A minibinder against a glutaredoxin domain-containing protein

The starting design was an 82-residue minibinder with this sequence: SLTMAFEKIAKKYKKYFKKAFIESADGNEEYYFLDFKNGLFVAFDEYGEAIIIERKKVSKKSKKESMKIINEVKRALKKANQ

Its target was a glutaredoxin domain-containing protein, possibly just one domain of it: MNFLIYGKNNCPFCEMAKQLLTQREKSFNYLTLNEDYSLDHVQDVITAKTGVPPRTFPQILVQKGDEDYVYVGGFDQLREYMAQIAE

The two are predicted to dock like this:
């Protein structure tokens, strides 16, 4: 399982998301707004997954094996997801 | 009163931080942040649980000083949340 984080510079919750995944020994890729992707790109990706545009950072997805990415959400949803899989 | 408890300690130890602030995740839960001048970056939830990030190498002495402040915040948030 591998996480994908759409984040940005000067983003406390983006740093917290990386720390949470690191502490739980989960692999992830971290993308930085305007360095690795455009705002329009992440808006298109998340809207395609959820039907609604994102309003916050970070935006987090997860891939299991070679499957498509599934939307997790922002930091609070990542915390909930990590608690669920630890059960 | 969580805000008041956090701000009192942040003011008491103001010289140790680049910034102390409060932000909501996704508009739901609030988190309390201490951005230490020594390179520690700390986030507390409303229950006083902390995530500590070392953005740069922090000496053992400096980290010990910061941990006293971090533990004071943890206790204050836990008390205010009762």

The binder laid four strands and their adjoining loops against a largely helical surface. Its F21, Y31, F33 and F41 covered a nonpolar patch formed by the target's P12, F13, M16 and F75. Around that patch, binder E29 and D45 formed salt bridges with target R79, and binder R55 formed one with target E15. All structures and binding effects described here were computed rather than measured, and they could be mistaken.

1. F33I replaced a phenylalanine on the binder's second strand that lay against the target's P12, F13 and M16. The mutation was predicted to destabilize the complex. No reliable binding pose emerged, but a shorter, branched side chain probably could not span the patch as the flat ring had.

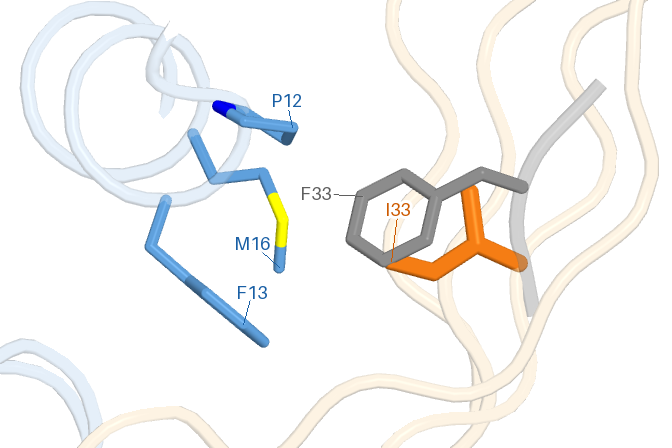
F33I beside target P12, F13 and M16, with the old side chain in gray, the new one in orange and the target's residues in blue. Each close-up shows one of several predicted models, with close polar atoms joined by dashes; only those that persist from model to model count as bonds in the text.

2. A25R put arginine in place of a binder loop alanine that rested on target F13. This mutant came out far behind in the prediction. Its placement was uncertain, so the cause can only be inferred: the site may have been unsuited to so long a side chain, to a positive charge, or to both.

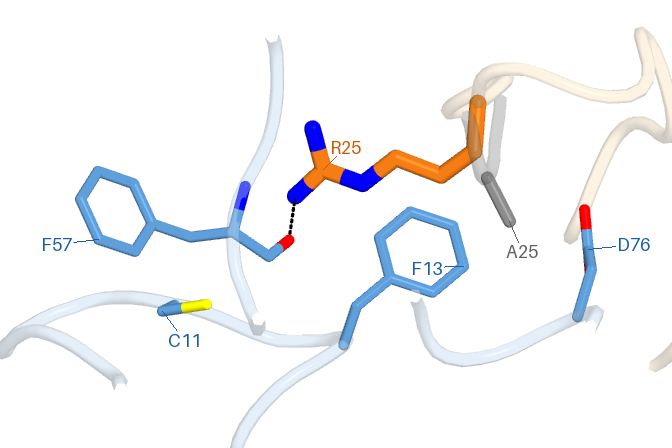
A25R with target C11, F13, F57 and D76.

3. A43F changed a third-strand alanine whose methyl group met target M16. It was expected to reduce affinity sharply, and the model found no convincing arrangement for the pair. A strand holds its side chains in fairly fixed directions, so the added ring may have had no way to avoid the methionine.

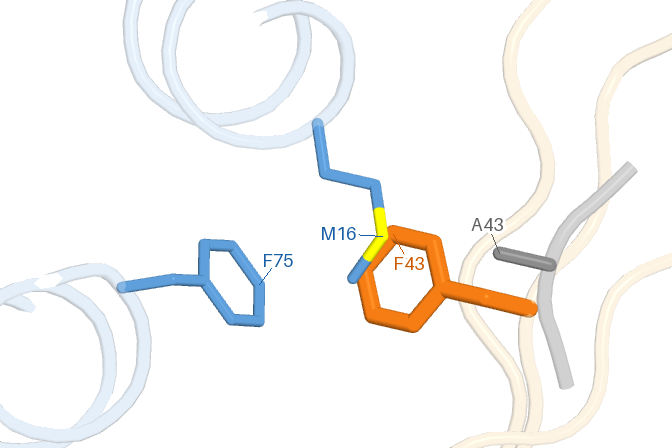
A43F with target M16 and F75.

4. I51S exchanged a fourth-strand isoleucine, in contact with target Q19, for serine. The mutation was expected to hurt. The new contacts could not be established, although a small polar residue would plausibly offer the target's helix less surface to lean on.

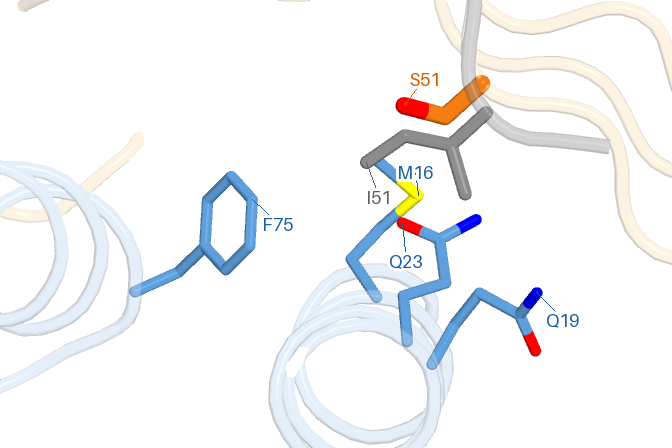
I51S with target M16, Q19, Q23 and F75.

5. S24Q lengthened a binder loop residue that only grazed target F13. The prediction was essentially unchanged, and serine was retained. Glutamine made the same marginal contact, which suggested that its extra reach found nothing useful.

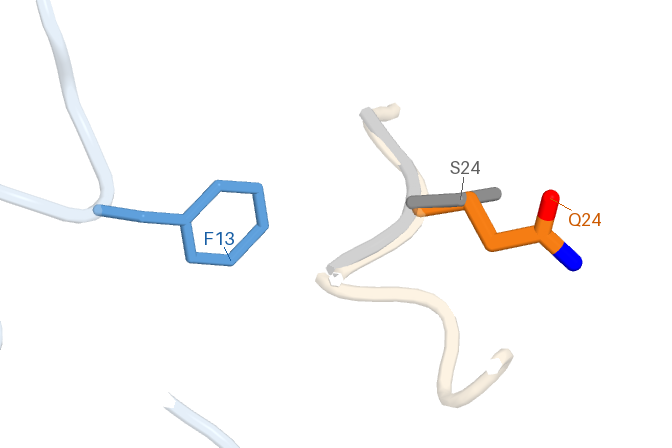
S24Q next to target F13.

6. Y31I+F41E replaced two of the binder's aromatic residues. Y31 had lain against the target's F13, M16 and F75 while hydrogen-bonding to D76 and R79, and binder F41 had covered target P12. The pair was predicted to destabilize the complex severely and gave no trustworthy pose. Isoleucine could not supply the tyrosine's side-chain hydrogen bonds, and glutamate brought charge to a nonpolar contact. Either or both could have been responsible.

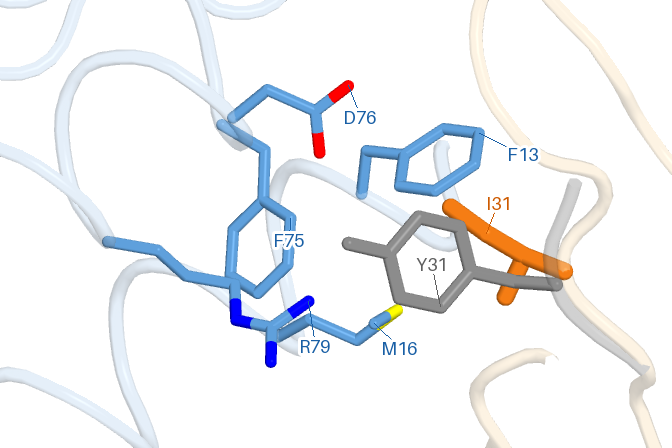
Y31I, with the mutant laid onto the earlier design's pose, among target F13, M16, F75, D76 and R79.

7. D26L+I51L altered a loop aspartate, which hydrogen-bonded to target T56 near the like-charged target D76, and the isoleucine that met target Q19. The mutant fell far behind in the prediction, with its geometry unresolved. Losing the hydrogen bond may have outweighed any relief from repulsion, but the different branching of leucine at binder position 51 could also have mattered.

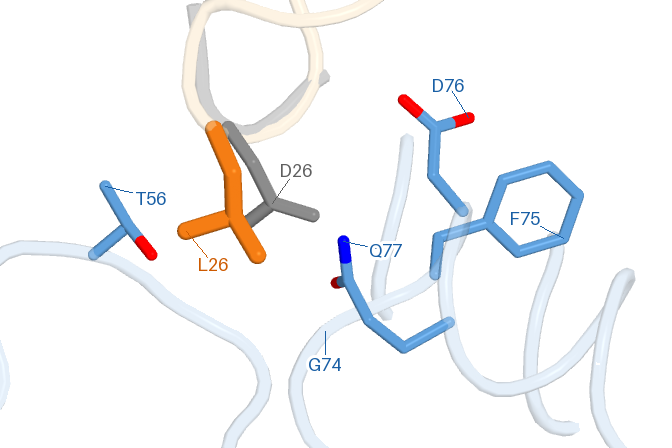
D26L with target T56, G74, F75, D76 and Q77.

8. I51V trimmed one carbon from the binder isoleucine touching target Q19. It was expected to reduce affinity. No dependable structure was available to show why. Valine kept the branching and nonpolar character, so this result and that of I51S suggested that the full reach of isoleucine was useful.

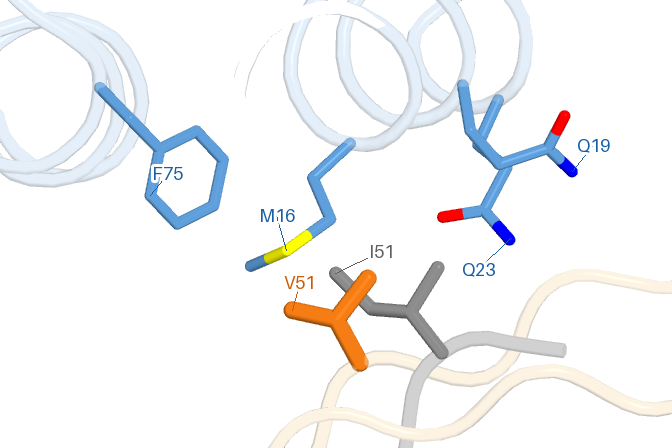
I51V with target M16, Q19, Q23 and F75.

9. D26R+I52V reversed the charge of the binder aspartate that bonded to target T56 and sat near target D76. It also shortened a fourth-strand residue that scarcely reached target Q19. The combination was expected to hurt badly, and the binder could not be placed with confidence. Both mutants lacking D26 had fared poorly, hinting that the aspartate was valuable, but each carried a second mutation that clouded the comparison.

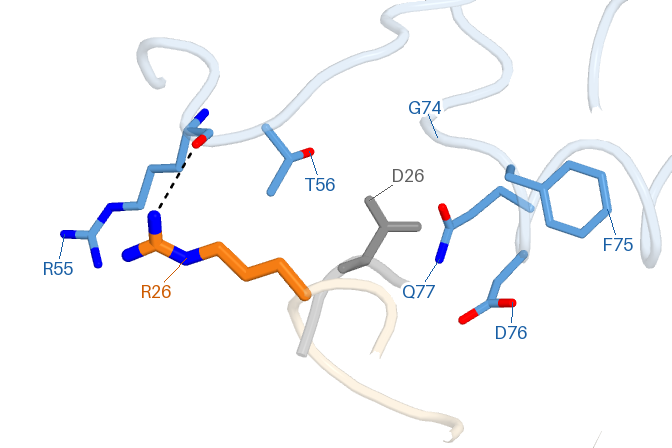
D26R with the target's R55, T56, G74, F75, D76 and Q77.

10. S24N placed asparagine at the loop position where serine brushed target F13. The mutant came out about level in the prediction and was not carried forward. Asparagine, like glutamine, only skimmed the ring, consistent with a position on the fringe of the interface.

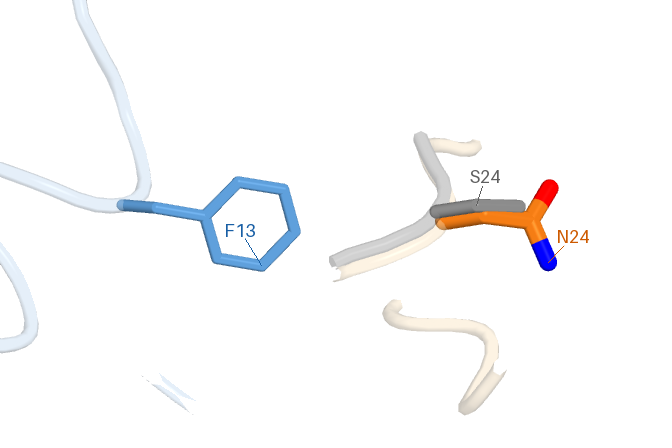
S24N next to target F13.

11. A43I substituted isoleucine for the strand alanine facing target M16. It was predicted to destabilize the complex greatly. Although no firm pose was obtained, an aromatic and an aliphatic replacement had now behaved alike, pointing to bulk as the likely problem.

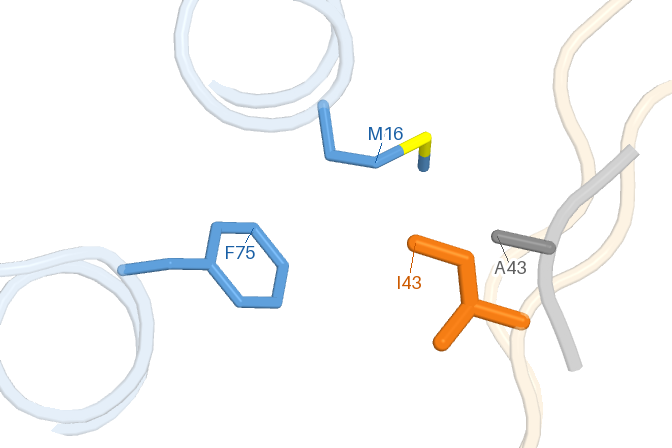
A43I with target M16 and F75.

12. A25W+I52Q introduced tryptophan where alanine had rested on target F13, and glutamine where isoleucine had lightly touched target Q19. A large reduction in affinity was expected, and the binding mode remained unsettled. Tryptophan, like arginine, may have fitted poorly at binder position 25, though its effect could not be separated from that of I52Q.

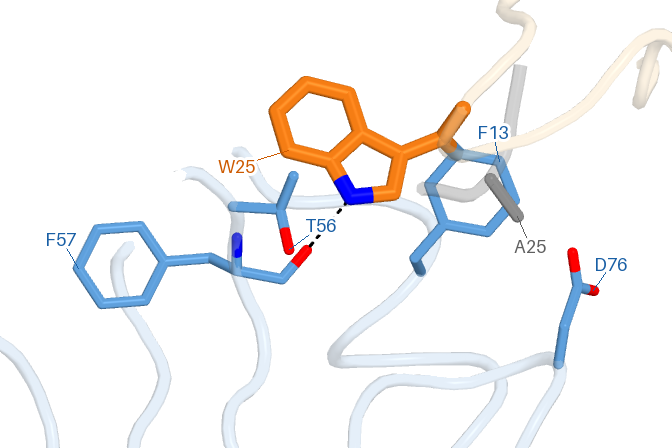
A25W with target F13, T56, F57 and D76.

13. A43G removed the binder methyl group that pressed on target M16. The mutant came out far ahead in the prediction and replaced the starting design as the best design so far. Glycine hardly touched M16, which gained a contact with binder I51 and lost one with binder Y31. Together with A43F and A43I, this suggested that even alanine had crowded the methionine. Glycine is usually unfavorable in a strand, but here the room it made apparently outweighed that cost.

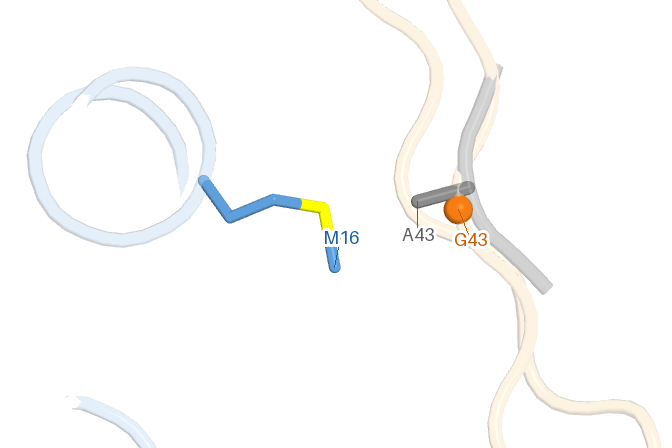
A43G opposite target M16.

14. E29S, made on the A43G design, replaced a loop glutamate that lay against target D76. It was predicted to stabilize the complex, and A43G+E29S became the best design so far. Serine formed a hydrogen bond with D76. The likely benefit was that a neutral hydrogen-bond donor now faced the target's carboxylate in place of another negative charge.

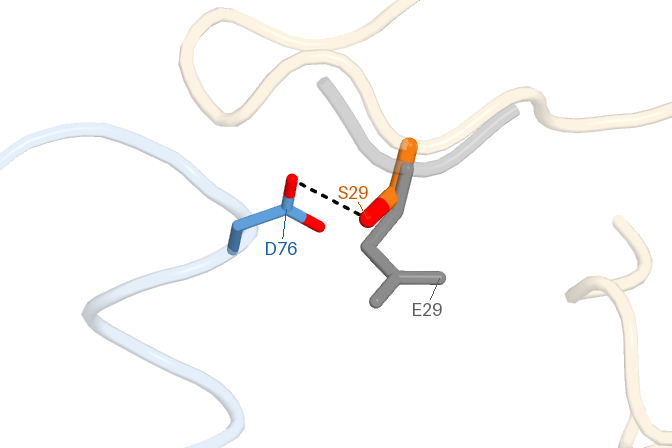
E29S beside target D76.

15. F33Y added a hydroxyl to the binder ring that spanned the target's P12, F13 and M16. Relative to the best design so far, it was expected to hurt severely. The model offered no reliable view of the new contacts. Taken with F33I, the result suggested a closely fitted nonpolar site that needed the ring but lacked either room or a bonding partner for a hydroxyl.

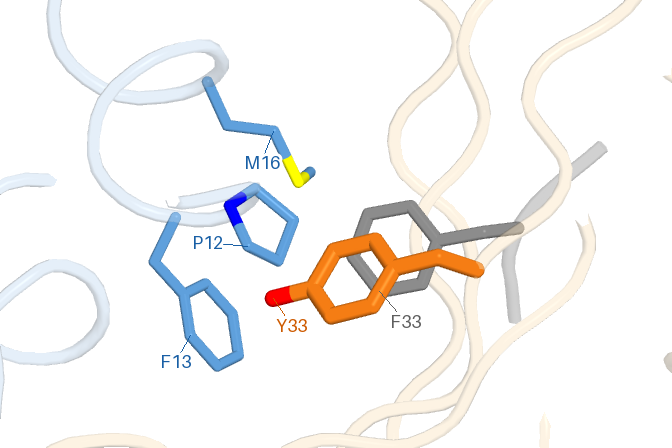
F33Y with target P12, F13 and M16.

16. A25E+K56R changed the loop alanine on target F13 and a loop lysine that had no lasting contact with the target. The pair was expected to enhance affinity over A43G+E29S, and both mutations were kept. Binder E25 lay against the target's F13, G74 and F75 and hydrogen-bonded to the backbone of F75 and D76, while binder R56 still made no steady contact. Nearby, binder D26 gained a salt bridge to target R55 and no longer sat close to D76, and binder N28 met target D76 and hydrogen-bonded to Q77. Backbone NH groups at the start of a helix welcome a carboxylate, which could explain why glutamate suited a position where arginine and tryptophan apparently had not. The contacts pointed to A25E, but neither mutation was tested alone.

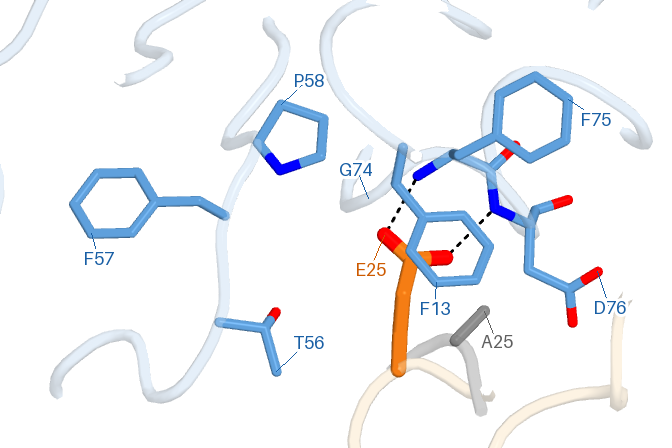
A25E with target F13, T56, F57, P58, G74, F75 and D76.

The best design overall was A25E+E29S+A43G+K56R, which came out far ahead of the start in the prediction and had a confidently modelled interface. Its sequence was: SLTMAFEKIAKKYKKYFKKAFIESEDGNSEYYFLDFKNGLFVGFDEYGEAIIIERRKVSKKSKKESMKIINEVKRALKKANQ

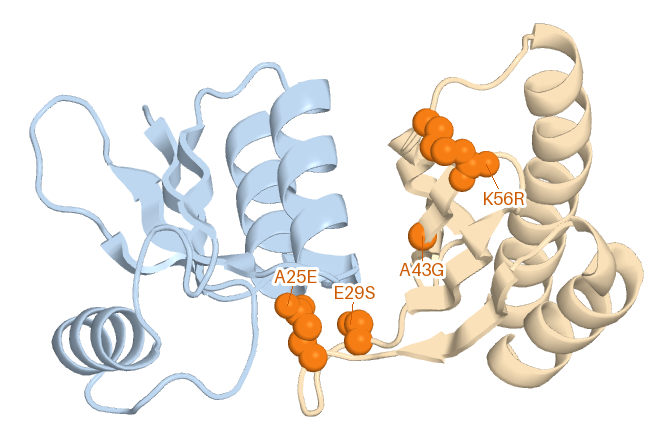
The whole final complex, with the target in pale blue, the binder in pale orange and the side chains that differ from the start as orange spheres.

Against this target, the predictions favored an aromatic cover for the patch of P12, F13, M16 and F75, supplied by binder F21, Y31, F33 and F41. Position 33 preferred phenylalanine to both isoleucine and tyrosine. Beside those rings, they favored glycine at binder position 43, apparently to leave room for target M16, and isoleucine at 51, which in the final model reached the target's M16, Q19, L20 and F75.

At the rim, the favored design matched the target's polar groups. It had a carboxylate at 25 for the backbone of target F75 and D76, an aspartate at 26 for target R55, and a small neutral donor at 29 for target D76. Binder D45 and E46 paired with target R79, and binder R55 with target E15, while binder position 24 was indifferent among the polar residues tried. The predictions argued against bulk at binder position 43, arginine and possibly tryptophan at 25, shorter side chains at 51, and giving up the rings at 31 and 41 together.